Researcher: This site on riboflavin kinase asks a binder to cover greasy side chains while also satisfying the polar backbone of the loops around them. Our candidate is a nanobody, and numbering runs sequentially along each chain, not by an antibody scheme.

The target is: MKFRRKVYHGSKIGRKIGFPTINLNIRHFDEHHGHGVYICRIAISGEHHNGLLYFGPKMNHPGNVLEIYIQNFHRTIYGQWISFEVGKKIRKAMTFKTTDSLKKQIQKDLEQGLIRI

The starting binder is: QVQLVESGGGLVQAGGSLKVSCAASGRTISGYNMAWFRQAPGKEREFVSGISTNGRTKYADSVKGRFTISRDNTKNTVSLQMDSLKPEDTAVYYCAAFKEWYPLGSFVLDDAYWGQGTQVTVSS

Modelled complex:
Amino acid sequence: MKFRRKVYHGSKIGRKIGFPTINLNIRHFDEHHGHGVYICRIAISGEHHNGLLYFGPKMNHPGNVLEIYIQNFHRTIYGQWISFEVGKKIRKAMTFKTTDSLKKQIQKDLEQGLIRI
Amino acid sequence: QVQLVESGGGLVQAGGSLKVSCAASGRTISGYNMAWFRQAPGKEREFVSGISTNGRTKYADSVKGRFTISRDNTKNTVSLQMDSLKPEDTAVYYCAAFKEWYPLGSFVLDDAYWGQGTQVTVSS
């Protein structure tokens, strides 16, 4: 299913560890999607990108968030509109011992998304 | 640096109630998100409940409606009221203090301050 949403700021810590994220409005996303991490494809200005989407709770936010990491993407797009297509759920949110293990899992998630395509 | 000490664990029968508390020292917790995690024998440490700097609460699905987290920044404490306890709630309960929630809903253990834990045992 395709969505078109305005881009808001993501996590500062994500940028610091090399995995910057964007946040999007959650309107109507929960009608067919549970909490978790999904593969997604993102269209920005006619360019196509692979990414990971998280839907679920965040401690300092009322309710759920919709958060995307766009693979190999470094441009600032806050305030812009993007399109994205949600793929399969690949896992639940996880707890990690170190930031390095989180980074390795994100790399594994992206590889898993490529294999399934 | 934040030091955390849990208390209030013990043995309780199924259906009973127990309150665990976490006392912080070294720094005020007003600037920290606080959480309870638990670890049963042979299992990974799992999230139970959290409370943000702004007082927003979050609960794991397995404890929603039964557990209540609260914080008292004046007393520098965080508490977890556990009602309708089940044998599956048996675990060591750990208090955590942290500032950041990582990308994709992630929590990173080594970036939090941890207490030593308090044992909660629920018998049938």

Modeller: Every structure and binding effect here is computed, not measured. The binder's CDR2 lies against the target loop around M59, while CDR3 reaches into a hydrophobic pocket and runs alongside target residues M94 to T99.

Researcher: Does L109→K in CDR3 weaken binding?

Modeller: No, predicted binding looks unaffected, so leucine stays. Lysine touches the same target residues, T95, F96 and K97, and keeps the backbone hydrogen bond to F96, which needs no particular side chain.

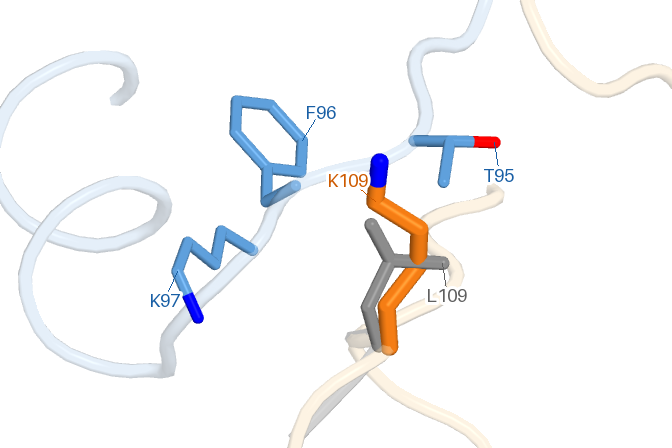
L109→K beside target T95, F96 and K97, with the old side chain gray, the new one orange and target residues blue. Dashes in these pictures mark polar contacts in a single prediction; the text goes by what most predictions agree on, which may be fewer bonds.

Researcher: Would P103→Y in CDR3 strengthen the binder's grip?

Modeller: No, the predicted grip is far weaker. Proline nestles against target G14, I17 and T21. Tyrosine may be too bulky, but this mutant has no reliable pose to confirm that.

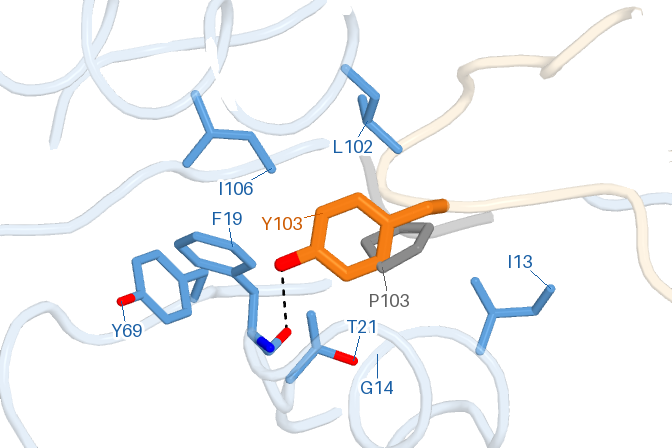
P103→Y among target G14, F19, T21 and Y69.

Researcher: So if I introduce I51→Y/G105→A/S106→P, does binding go down?

Modeller: Yes, it is predicted to drop sharply. In CDR3, residue 106 leaves target F96 and L102 for Y54 and P57, while the new alanine meets target F96 and K58. CDR2 residue 51 loses its faint touch on target M59. CDR3 seems to rearrange, though no single replacement can be blamed.

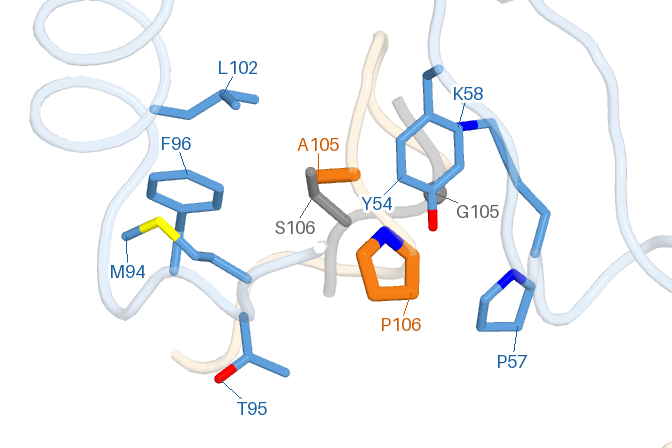
S106→P and G105→A near target Y54, P57 and F96, with the old binder laid onto the new pose.

Researcher: Does R56→L in CDR2 weaken binding?

Modeller: No, it strengthens predicted binding, and this mutant becomes the working design. Leucine rests on target H61 and P62 as arginine does, perhaps suiting those rings better without the charge. Binder K58 also trades contact with target P57 for a hydrogen bond to the H61 backbone.

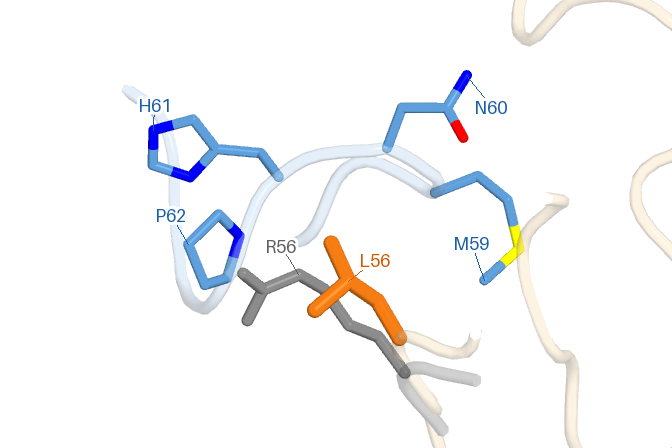
R56→L beside target H61 and P62.

Researcher: Would W101→M in CDR3 tighten the grip?

Modeller: No, modelled binding stays roughly where it is, so tryptophan remains. Methionine still covers target M59 and also reaches target K58, suggesting that the large ring is dispensable.

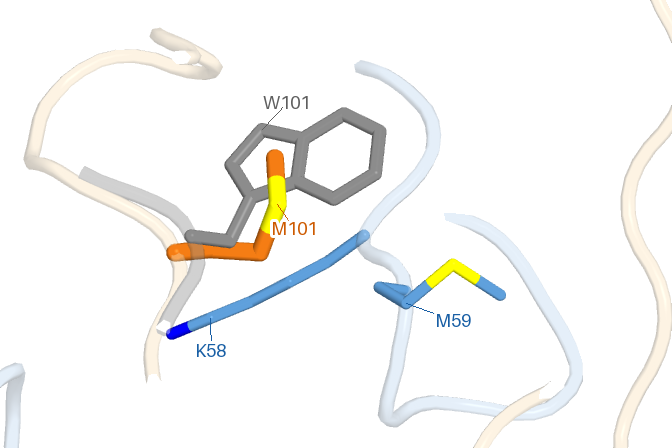
W101→M beside target K58 and M59.

Researcher: If I put V108→P into CDR3, does binding go down?

Modeller: Yes, computed binding falls steeply. Valine sits against target T98 and T99, which proline only grazes, and binder D110 loses its salt bridge to target K97. Proline's rigid backbone probably distorts this stretch.

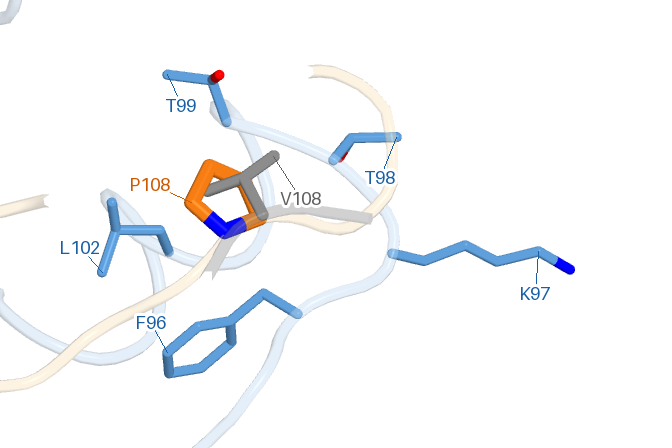
V108→P near target K97, T98 and T99.

Researcher: Does V108→N weaken binding?

Modeller: Yes, it is predicted to. Asparagine touches target T98 and hydrogen-bonds to T99, but the same salt bridge goes, and binder S106 leaves target L102. The new bond apparently cannot repay those losses.

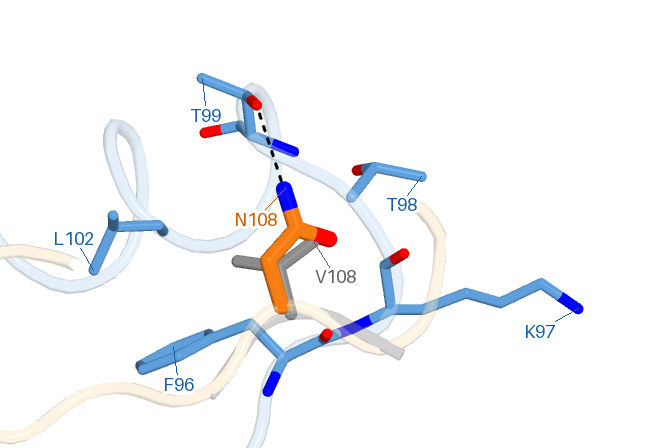
V108→N near target T98, T99 and L102.

Researcher: Would S52→D/W101→M/L104→F strengthen the grip?

Modeller: No, predicted binding hardly moves, and the working design stands. In CDR3, phenylalanine adds target T21 and Y69 to leucine's contacts, and methionine meets target M59 and N60. CDR2 residue 52 shifts from target M59 to N60, and binder F107 loses its backbone bond to target M94. Gains and losses may cancel.

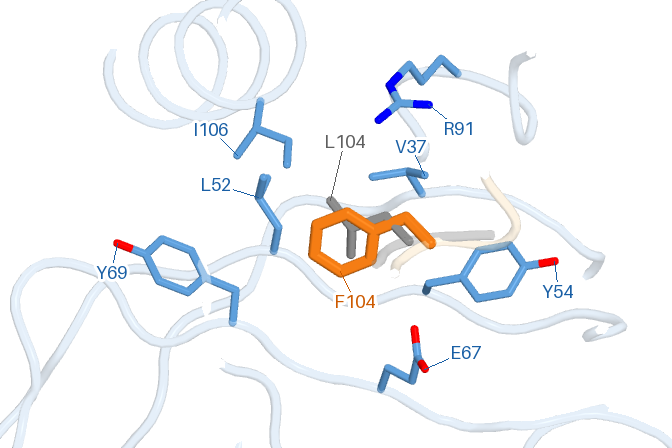
L104→F among target L52, Y54, Y69 and I106.

Researcher: So with L56→Q/K58→F/E100→Y, does binding go down?

Modeller: Yes, the predicted drop is large. Binder K58 in CDR2 hydrogen-bonds to the target backbone at K58, H61 and G63, which a phenylalanine side chain cannot do. Glutamine loses target H61, while CDR3 residue 100 stays on target I13. The CDR2 losses look the likelier cause.

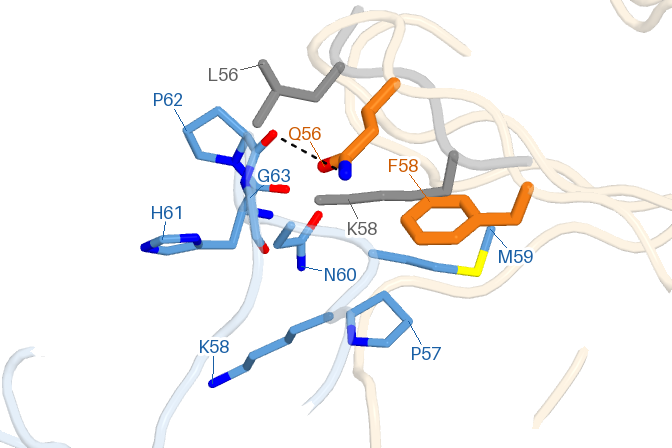
K58→F and L56→Q along the target loop from P57 to G63.

Researcher: Does L109→I weaken binding?

Modeller: No, modelled binding looks unchanged, and leucine is retained. Its isomer keeps target T95, F96 and K97 and the backbone bond, so this position appears tolerant.

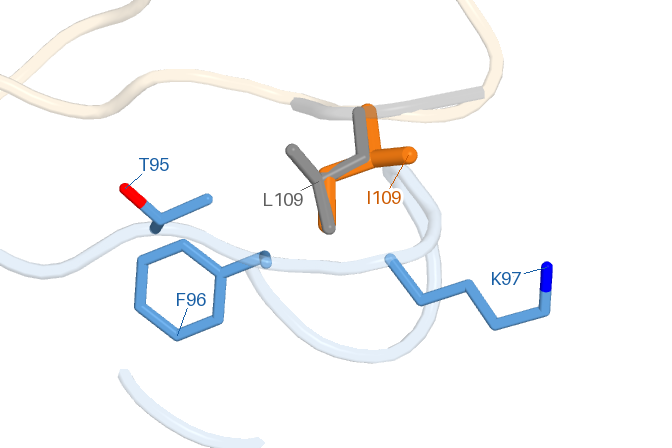
L109→I beside target T95, F96 and K97.

Researcher: Would L104→P strengthen the grip?

Modeller: No, expected binding stays about level, so proline is not adopted. It keeps target Y54 and I106, swaps L52 for V37 and loses the backbone bond to target E67. The contacts don't explain why that costs so little.

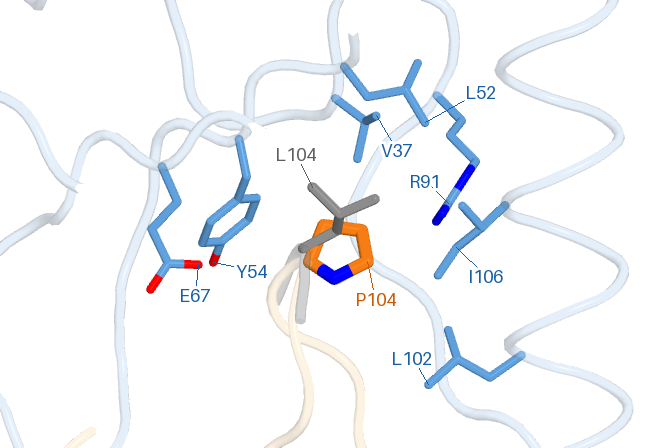
L104→P among target V37, Y54, E67 and I106.

Researcher: If I introduce T53→Y in CDR2, does binding go down?

Modeller: No, it is predicted to hold steady, and threonine stays. Tyrosine leans on target N60, which threonine only brushes, but covering that polar side chain seems to earn little.

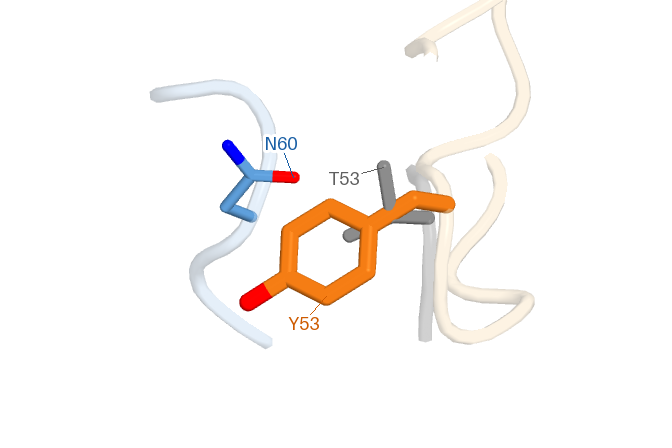
T53→Y beside target N60.

Researcher: Does E100→Y/W101→M/L104→F weaken binding?

Modeller: No, it strengthens computed binding, and all three join the working design. Tyrosine keeps target I13, methionine keeps target M59, and phenylalanine again adds target T21 and Y69. The latter two replacements give no gain alongside S52→D, so either tyrosine suits the greasy isoleucine better than glutamate does, or that aspartate masks a benefit.

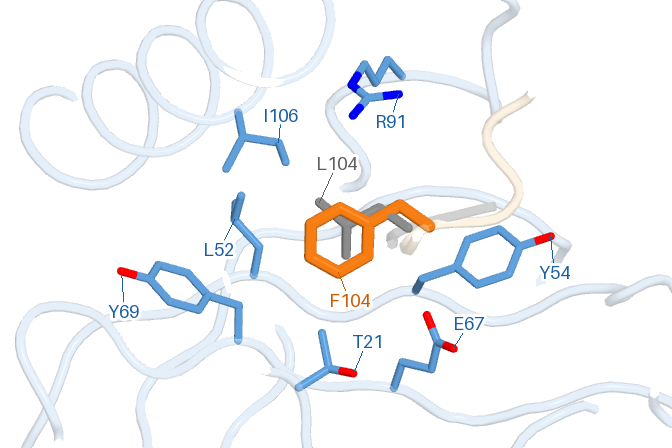
L104→F among target T21, L52, Y54 and Y69.

Researcher: Would S52→D/L56→Q/F98→L improve the grip?

Modeller: No, it weakens the predicted grip. Aspartate and glutamine gain hydrogen bonds to the target backbone at N60 and H61, and CDR3 residue 98 now reaches target M59. However, binder K58 loses target G63, and binder F104 loses target T21. The new polar groups may also pay for shedding water.

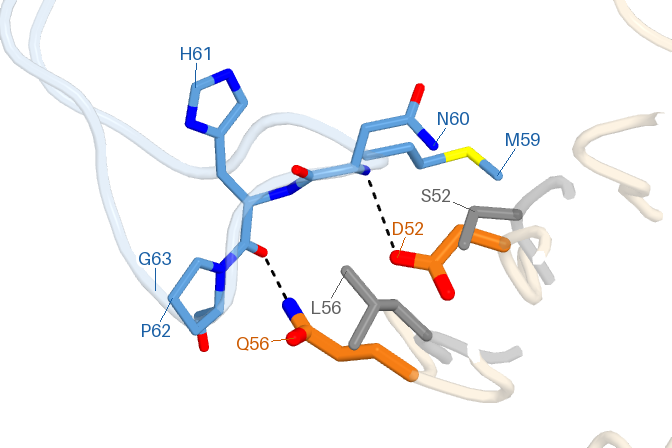
L56→Q and S52→D near target N60, H61 and P62.

Researcher: So if I introduce K58→F alone, does binding go down?

Modeller: Yes, modelled binding drops. The ring lies against target P57 and M59, but lysine's bonds to the target backbone at H61 and G63 vanish. Those carbonyls probably need a hydrogen-bond donor.

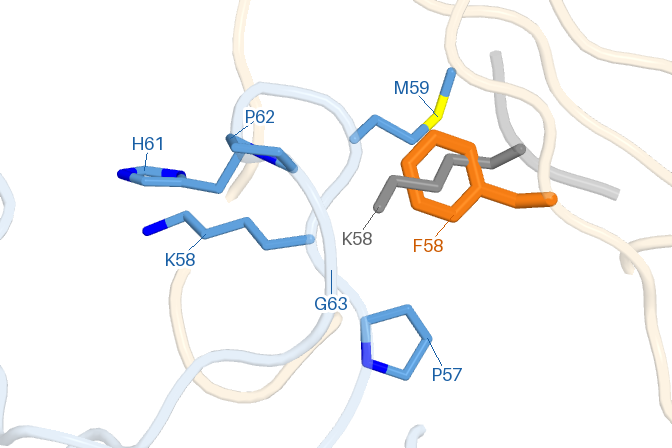
K58→F near target P57, M59, H61 and G63.

Researcher: Does L56→Q/K58→F/F98→L weaken binding?

Modeller: Yes, severely, by prediction. Lysine's bonds are gone again, glutamine merely skims target H61 and P62, and the new leucine hardly reaches target M59. The binder seems to let go of much of this loop.

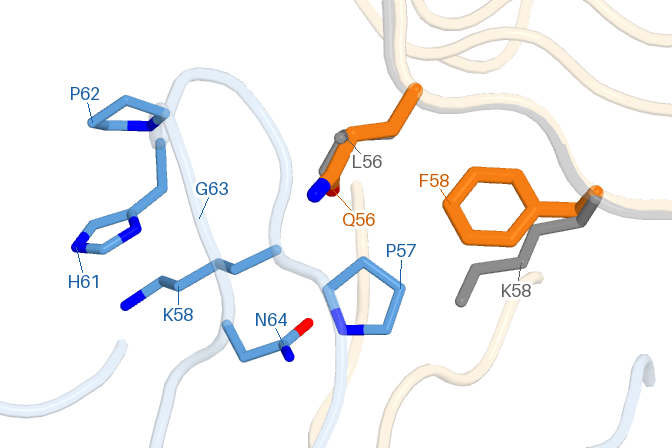
K58→F and L56→Q near target P57, H61 and P62, with the old binder laid onto the new pose.

Researcher: Would Y102→F in CDR3 strengthen the grip?

Modeller: No, predicted binding is much the same, so tyrosine stays. Removing the hydroxyl loses target T99 but keeps I13, I17 and L102, suggesting that the ring does the work.

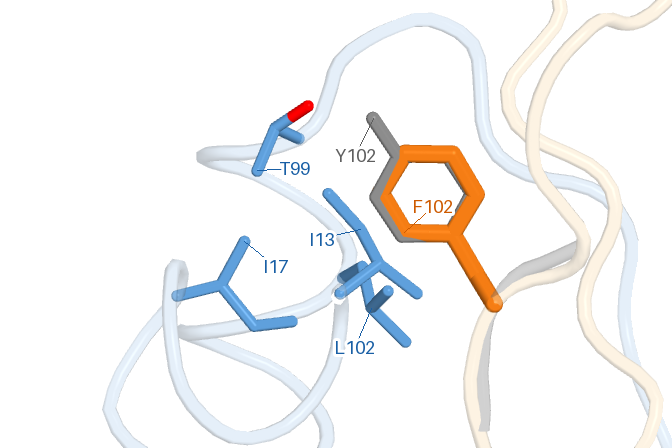
Y102→F among target I13, I17, T99 and L102.

Researcher: And if I introduce G105→Y in CDR3, does binding go down?

Modeller: No, it is predicted to go up, and the replacement is kept. Glycine makes only glancing contacts, whereas tyrosine lies against target Y54, P57, K58, M59 and A93. Filling that space apparently outweighs losses such as binder K58's bond to target G63.

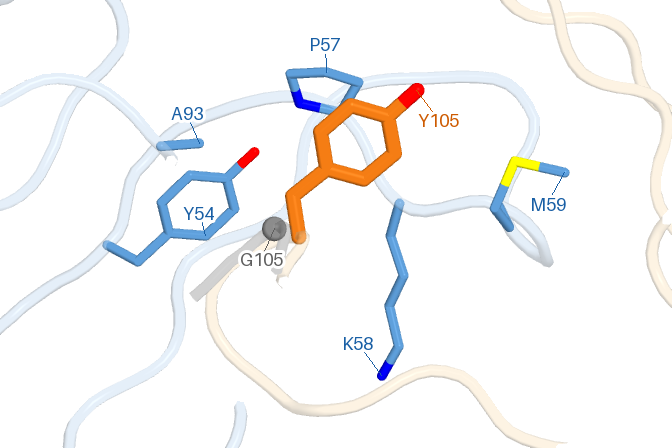
G105→Y among target Y54, P57, K58, M59 and A93.

Researcher: Which design comes out best overall?

Modeller: The one carrying R56→L/E100→Y/W101→M/L104→F/G105→Y. It is predicted to bind far better than the start, with a confidently modelled interface.

Its sequence is: QVQLVESGGGLVQAGGSLKVSCAASGRTISGYNMAWFRQAPGKEREFVSGISTNGLTKYADSVKGRFTISRDNTKNTVSLQMDSLKPEDTAVYYCAAFKYMYPFYSFVLDDAYWGQGTQVTVSS

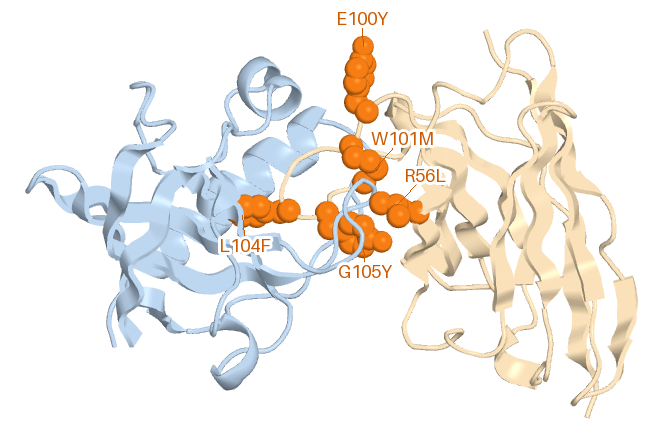
The final complex, with the target pale blue, the binder pale orange and side chains that differ from the start as orange spheres.

Researcher: What does this target want from a binder?

Modeller: The predictions favor a largely hydrophobic CDR3: an aromatic ring at 102 against target I13 and I17, compact proline at 103, and tyrosine at 105 between target Y54 and the M59 loop. Binder Y100, M101 and F104 are favored as a set. In CDR2, they favor leucine at 56 against target H61 and P62, and lysine at 58 to bond with that loop's backbone. Binder residues 107 to 110 should keep their backbone pairing with target F96 and K97, with valine at 108 and the D110 salt bridge, while 109 tolerates some variety.

They disfavor tyrosine at 103, proline or asparagine at 108, phenylalanine at 58, and the combination that puts proline at 106. Extra hydrogen bonds bring no predicted gain when they come at the cost of these existing anchors.